Reshaping a nanobody against a HicB family protein

The target is a bacterial protein of the HicB family, and the sequence used here may be a single domain of it.

Target sequence: MKLNLQNVVWKEGRHYVAQCLNVDVASFGNTKKNALENLAEALELYFEDKKSARPVKVSAPTIVTHRFSHA

Its binding site spans beta strands, nearby loops and a helical surface, and mixes hydrophobic side chains with polar and acidic ones. The binder is a nanobody, whose three variable loops are called CDR1, CDR2 and CDR3.

Starting nanobody: DVQLVESGGGLVQPGGSLRLSCAASGRTSRTPVMGWFRQAPGKEREFVVAIVRRSGTKDAVSLEGRFTISRDNAKNTVYLQINSLRPEDTAVYYCASATVPRGRGFYQPSGYDYWGQGTLVTVSS

Residues are numbered sequentially along each chain, not by an antibody convention. Every structure and binding outcome here comes from computation rather than experiment. Each step makes one or more swaps in the working design, the best nanobody so far, and is judged against it.

The first step swaps Phe106 to Trp in CDR3, and the variant gains predicted affinity. The phenylalanine lies against the target's strand residues Val17 and Phe28. Tryptophan keeps both and also reaches Ala26 and Ser27, so its broader ring probably covers the strand surface more completely. Elsewhere, binder Arg104 settles against target Glu12, while binder Val33 loses touch with target Phe28. Trp106 enters the working design.

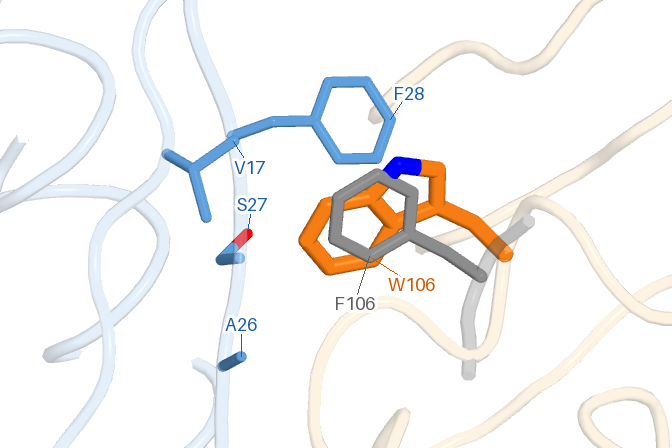
Phe106 to Trp, with the old side chain in gray, the new one in orange, and target Val17, Ala26, Ser27 and Phe28 in blue. These views use one predicted model apiece and draw its polar contacts as dashes; the description keeps to bonds found in a majority of the models.

Carrying Trp106 to Val, the nanobody is expected to bind more weakly than the working design. Valine reaches only Phe28 on the target, and binder Arg104 no longer rests against target Glu12. Since all three residues tried here are hydrophobic, the difference seems to lie in how much surface each can span. Trp106 stays.

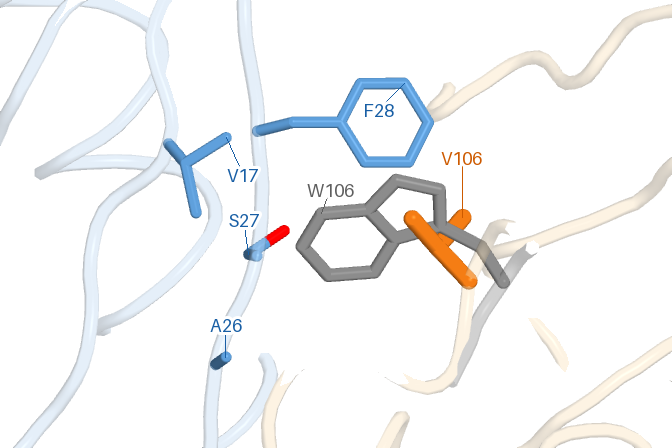
Trp106 to Val, beside target Val17, Ala26, Ser27 and Phe28.

Following Val52 to Ile in CDR2, the modelled complex shows essentially unchanged binding. Both side chains touch the target's Phe28 and Asn38, and the extra carbon finds no new partner. The working design keeps valine.

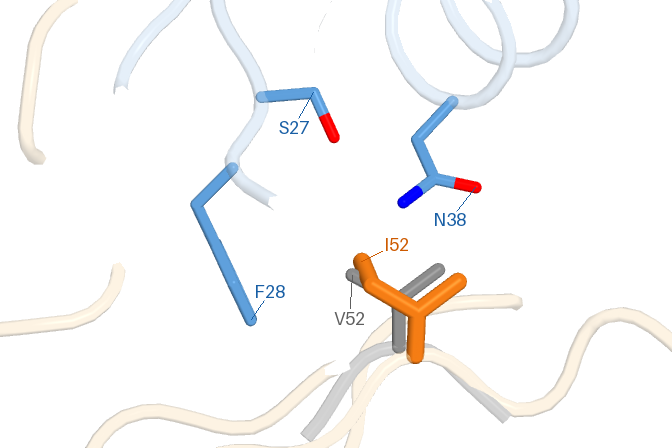
Val52 to Ile, with target Ser27, Phe28 and Asn38.

The variant with Ala50 to Leu, also in CDR2, suffers a large loss of predicted affinity. Alanine only grazes target Phe28, and with leucine the nanobody cannot be placed reliably on the target. There are thus no new contacts to inspect, but a light touch need not mean spare room: leucine may crowd the interface or the nanobody's own loops. Ala50 is retained.

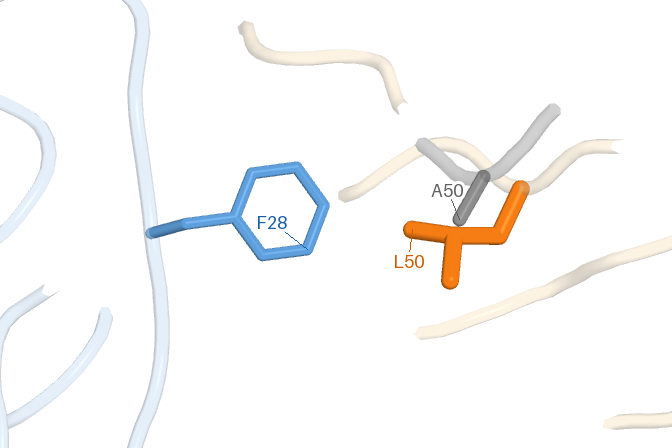
Ala50 to Leu, near target Phe28.

Carrying both Arg30 to Trp in CDR1 and Tyr107 to Phe in CDR3, the nanobody is predicted to be a far weaker binder. In the working design, Arg30 forms salt bridges with the target's Glu48 and Asp49, and Tyr107 hydrogen bonds to target His15. The swaps remove a positive charge and a hydroxyl suited to these partners. No dependable model of the complex emerges, and the harm cannot be assigned to either swap alone. Both are dropped.

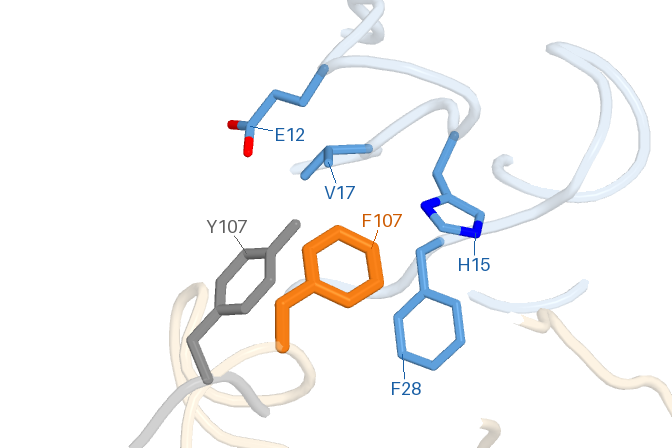
Tyr107 to Phe, with target Glu12, His15, Val17 and Phe28.

Following Asp59 to Asn in CDR2, computed binding is impaired. Asparagine preserves the contact with target Gly29 and the hydrogen bond to the backbone of target Asn30. However, it gives up the aspartate's packing against target Asn34 and its hydrogen bonds to Asn34 and Asn38. A carboxylate accepts hydrogen bonds at both oxygens, which may suit these target amides better. Binder Val33 regains target Phe28, apparently without making up the difference, and Asp59 stays.

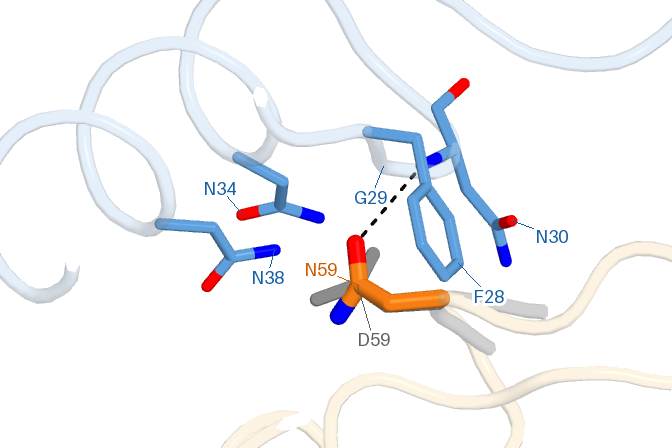
Asp59 to Asn, among target Gly29, Asn30, Asn34 and Asn38.

The next variant combines Ala50 to Trp, Lys58 to Asn and Tyr107 to Ser, and predicted affinity falls sharply. Beforehand, Ala50 and its CDR2 companion Lys58 merely brush target Phe28 and Asn30, respectively, while Tyr107 bonds to target His15. Afterward, the bound arrangement is too uncertain to read. Bulk at position 50 is a suspect, given the leucine result, but the other swaps may contribute. None is kept.

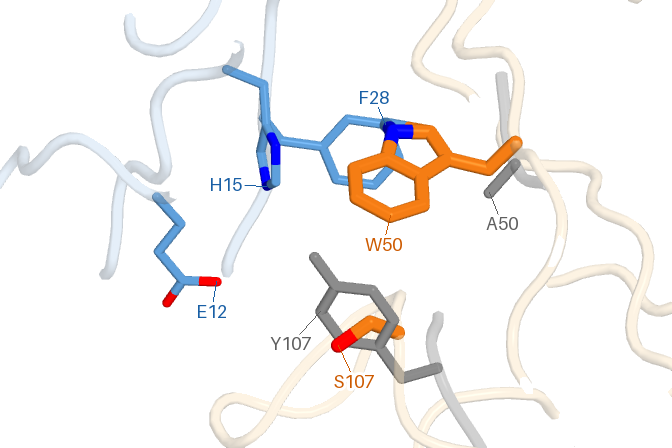
Ala50 to Trp and Tyr107 to Ser, with target Glu12, His15 and Phe28.

With Pro32 to Leu in CDR1 and Lys58 to Ala, the nanobody is expected to bind more strongly. Proline touches only Leu45 on the target helix, whereas leucine extends to Glu41 and Ala42 as well. Ala58 trades the lysine's glancing contact with target Asn30 for packing against the rings of target His15 and Phe28. The nanobody also shifts on the site. Its Arg53 gains a salt bridge to target Glu41, its Val33 meets target Phe28, and its Arg30 exchanges the bridge to target Glu48 for contact with Leu45. Binder Asp59 lets go of target Gly29 and Asn30. Closer nonpolar packing plausibly drives the gain, though neither swap is tested alone. Both are carried forward.

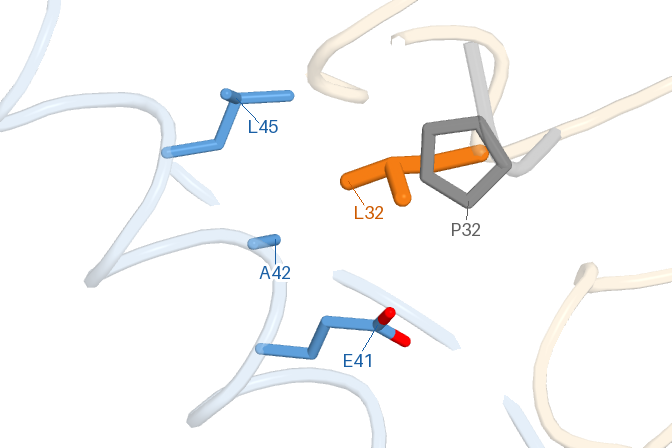
Pro32 to Leu, beside target Glu41, Ala42 and Leu45.

Following Val52 to Thr and, in CDR3, Val100 to Ile, the complex shows improved predicted binding. Threonine has nearly the shape of valine and still touches target Phe28 and Asn38, but it adds a hydrogen bond to Asn38. Isoleucine meets the same hydrophobic target patch as its predecessor, Val25, Leu45 and Tyr46, and may fill it more snugly. Either swap could account for the gain, which comes even though binder Ser55 loses hydrogen bonds to target Asn34 and Asn38. Both join the working design.

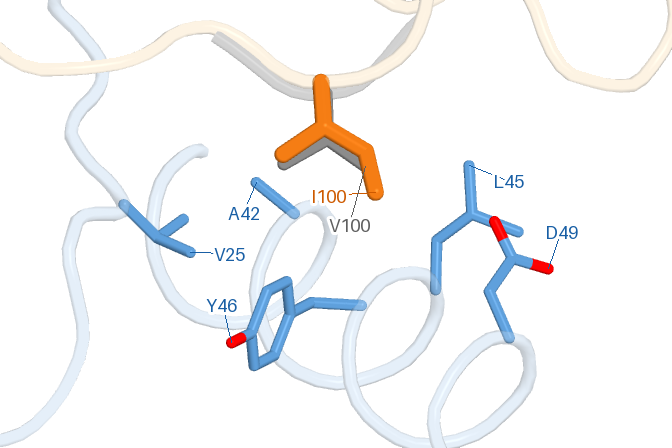
Val100 to Ile, with target Val25, Ala42, Leu45, Tyr46 and Asp49.

The variant pairing Arg104 to Gln with Tyr107 to Phe, both in CDR3, loses predicted affinity. Arginine lies along target Glu12 and Val17 and forms a salt bridge with the glutamate, while glutamine offers just a hydrogen bond to it. Phenylalanine stays against target His15 but cannot make the hydrogen bonds that tyrosine now forms with Glu12 and His15. Both swaps seem to loosen the hold on the same polar corner, and neither is adopted.

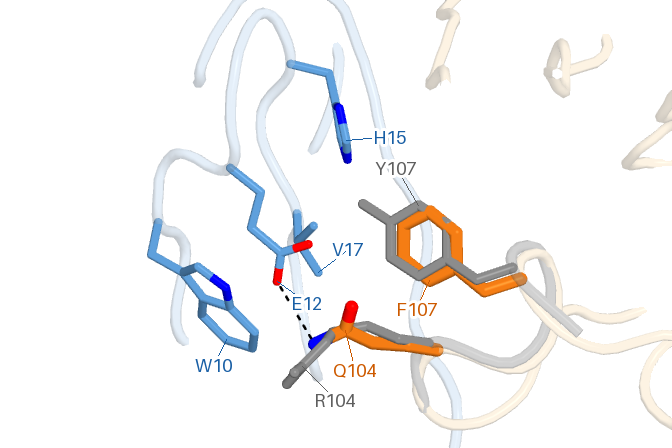
Arg104 to Gln and Tyr107 to Phe, with target Trp10, Glu12, His15 and Val17.

Carrying Thr57 to Val in CDR2 and Tyr107 to Trp, the nanobody is modelled as a weaker binder. Threonine hydrogen bonds to target Asn30, which valine can do only through its backbone. Tryptophan touches target His15 but forfeits the tyrosine's bonds to it and to Glu12. The backbones of binder Arg54 and Ser55 pick up bonds to target Asn34 and Asn30, and binder Arg30 leaves target Leu45. The loss of one or both hydroxyls probably outweighs the additions, and the working design stands.

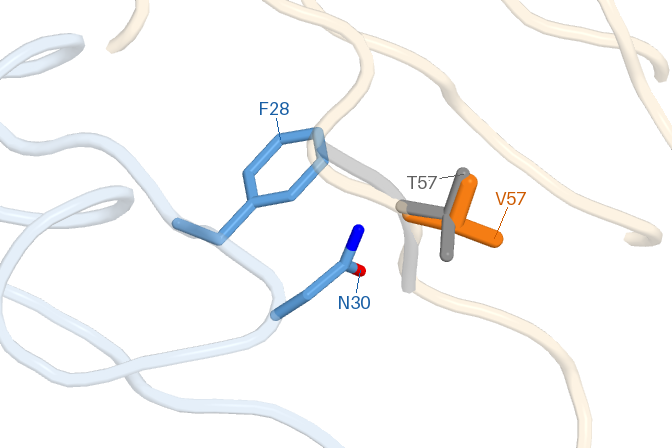
Thr57 to Val, near target Phe28 and Asn30.

Following Ile100 to Thr and Arg102 to Lys in CDR3, the modelled complex binds less well. Threonine withdraws from target Val25, Leu45 and Tyr46 and touches Ala42 instead. Arginine rests against target Asp24, albeit near the like charge of target Lys50, whereas lysine hardly reaches Asp24. Binder Pro101 also loses its packing against target Ala26 and Ser27, and new contacts from binder Arg30, Thr57 and Thr99 do not compensate. A small polar residue facing a hydrophobic patch is a likely cause, though the lysine may share the blame. Both swaps are discarded.

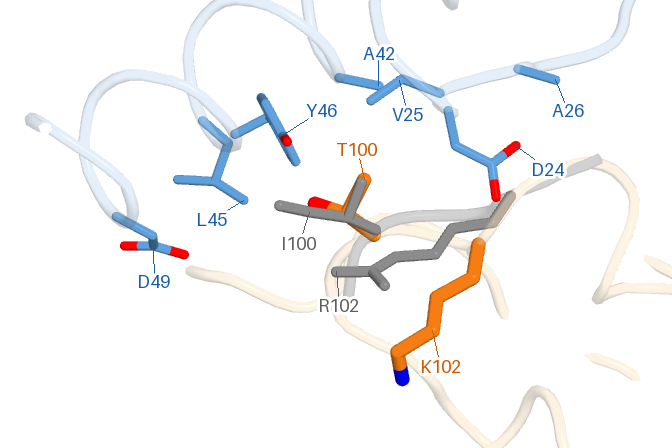
Ile100 to Thr and Arg102 to Lys, with target Asp24, Val25, Ala42, Leu45 and Tyr46.

For the CDR2 variant with Gly56 to Tyr and Ala58 to Ser, predicted affinity drops steeply. Glycine skims the target's Phe28, Gly29, Asn30, Asn34 and Asn38; tyrosine presses against Gly29, Asn30 and Asn34 and hydrogen bonds to Asn34. Serine keeps the alanine's partners and adds a bond to target His15. Binder Arg54 gains a bond to the backbone of target Glu37, while binder Thr57 loses its bond to target Asn30 and binder Tyr107 its packing against target His15. These contacts do not explain so large a loss; perhaps the loop needs the small size or flexibility of glycine. Gly56 and Ala58 remain.

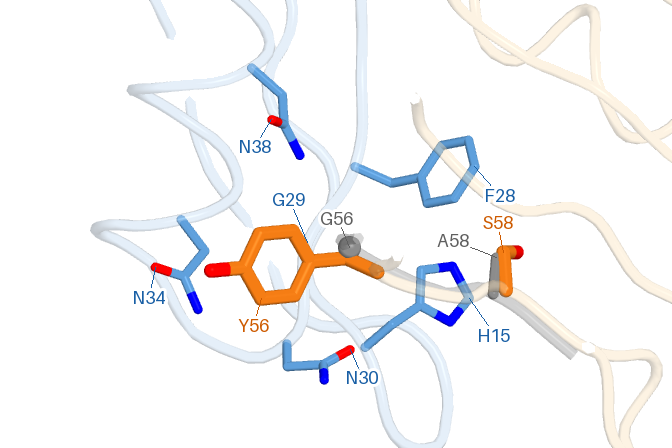
Gly56 to Tyr and Ala58 to Ser, among target His15, Phe28, Gly29, Asn30, Asn34 and Asn38.

Carrying Arg54 to Gly in CDR2, along with Thr99 to Ser and Gly103 to Tyr in CDR3, the nanobody is predicted to bind more strongly. Position 54 exchanges a salt bridge with target Glu41 for a backbone hydrogen bond to target Asn34. Ser99 just grazes target Leu45, where threonine has no steady partner. Position 103 gives up a backbone bond to target Asp24, but its new ring lies against target Trp10, Glu12 and Val17, with a hydrogen bond to Glu12. Elsewhere, binder Arg102 gains a salt bridge to target Asp24, and the backbones of binder Ser55 and Thr57 bond to target Asn30, replacing the Thr57 side-chain bond. Binder Arg30 and Ala50 lose some packing. The added aromatic surface is an appealing explanation, but the credit belongs to the set, and all three swaps are kept.

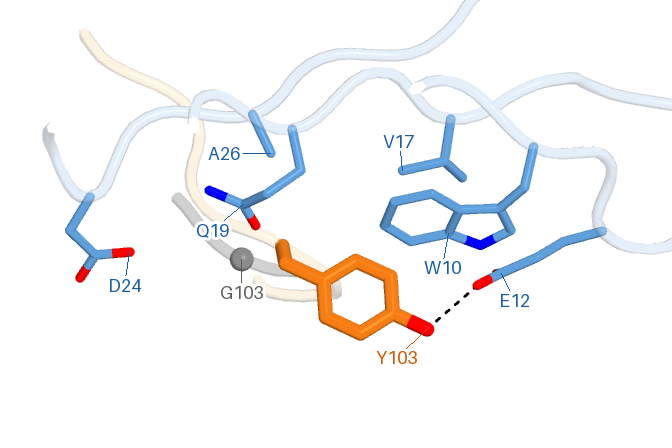
Gly103 to Tyr, with target Trp10, Glu12, Val17 and Asp24.

Following Ser55 to Gly in CDR2, computed binding is about the same. The hydrogen bond to target Asn30 comes from the backbone and survives the swap, which suggests that the side chain adds little. The working design retains serine.

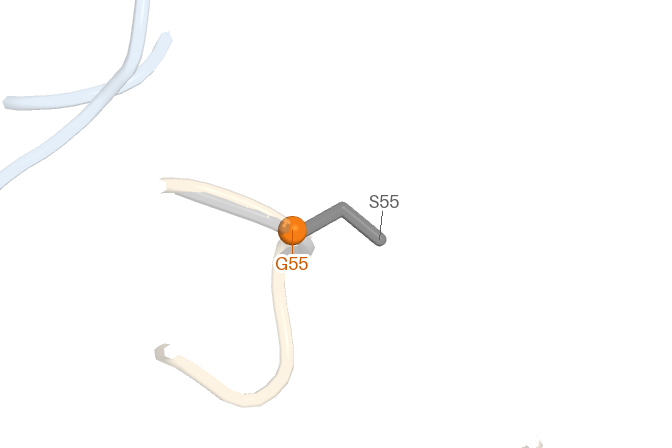
Ser55 to Gly, with no target residue near enough to be drawn.

The variant with Ser99 to Thr and Tyr107 to Trp has lower predicted affinity. Threonine makes firmer contact with target Leu45, but tryptophan loses the hydrogen bond to target His15 and only brushes Glu12. Binder Arg30, Ala50 and Thr57 recover earlier contacts, while binder Arg53 loses its packing against target Glu41. The missing tyrosine hydroxyl is again a plausible cause, although Tyr107 is never swapped alone. Neither change is kept.

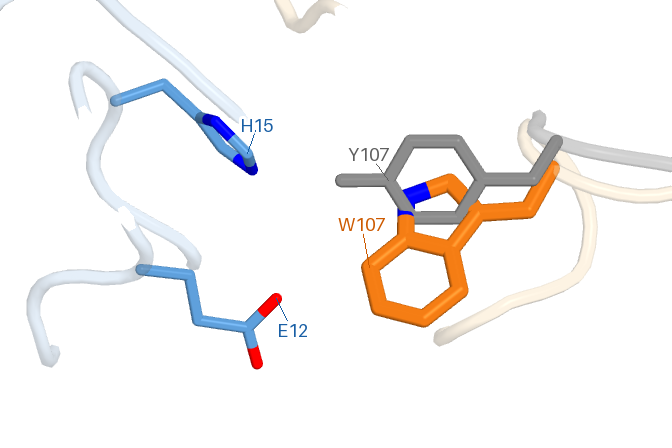
Tyr107 to Trp, near target Glu12 and His15.

The best design overall carries Leu32, Thr52, Gly54, Ala58, Ser99, Ile100, Tyr103 and Trp106. It is predicted to bind far better than the starting nanobody, and its interface is modelled with confidence.

Final nanobody: DVQLVESGGGLVQPGGSLRLSCAASGRTSRTLVMGWFRQAPGKEREFVVAITRGSGTADAVSLEGRFTISRDNAKNTVYLQINSLRPEDTAVYYCASASIPRYRGWYQPSGYDYWGQGTLVTVSS

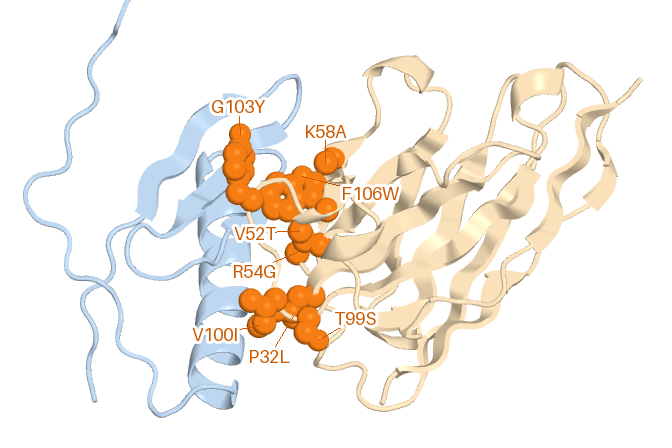
The whole final complex, with the target in pale blue, the binder in pale orange and the side chains that differ from the start as orange spheres.

The predictions favor a binder that covers the hydrophobic surfaces of both the strands and the helix. The clearest preference is for a broad aromatic side chain at binder position 106, spanning target Val17 and Ala26 through Phe28. Combined swaps also support tyrosine at 103 beside target Trp10, sizeable aliphatic residues at 32 and 100 around target Leu45, and the compact Thr52 and Ala58 against target Phe28.

Around this core, the favored design matches polar partners. Its Arg30, Arg53, Arg102 and Arg104 pair with target Asp49, Glu41, Asp24 and Glu12, respectively. Its Tyr107 bonds to target His15, its Asp59 ends up paired with target Arg14, and its CDR2 backbone bonds to target Asn30 and Asn34. In the binder, the predictions argue against bulk at position 50, a small side chain at 106 and an amide at 59. Less directly, because those swaps come in company, they also discourage a large residue at 56, a polar one at 100, and removal of the Tyr107 hydroxyl or the charge at 30 or 104.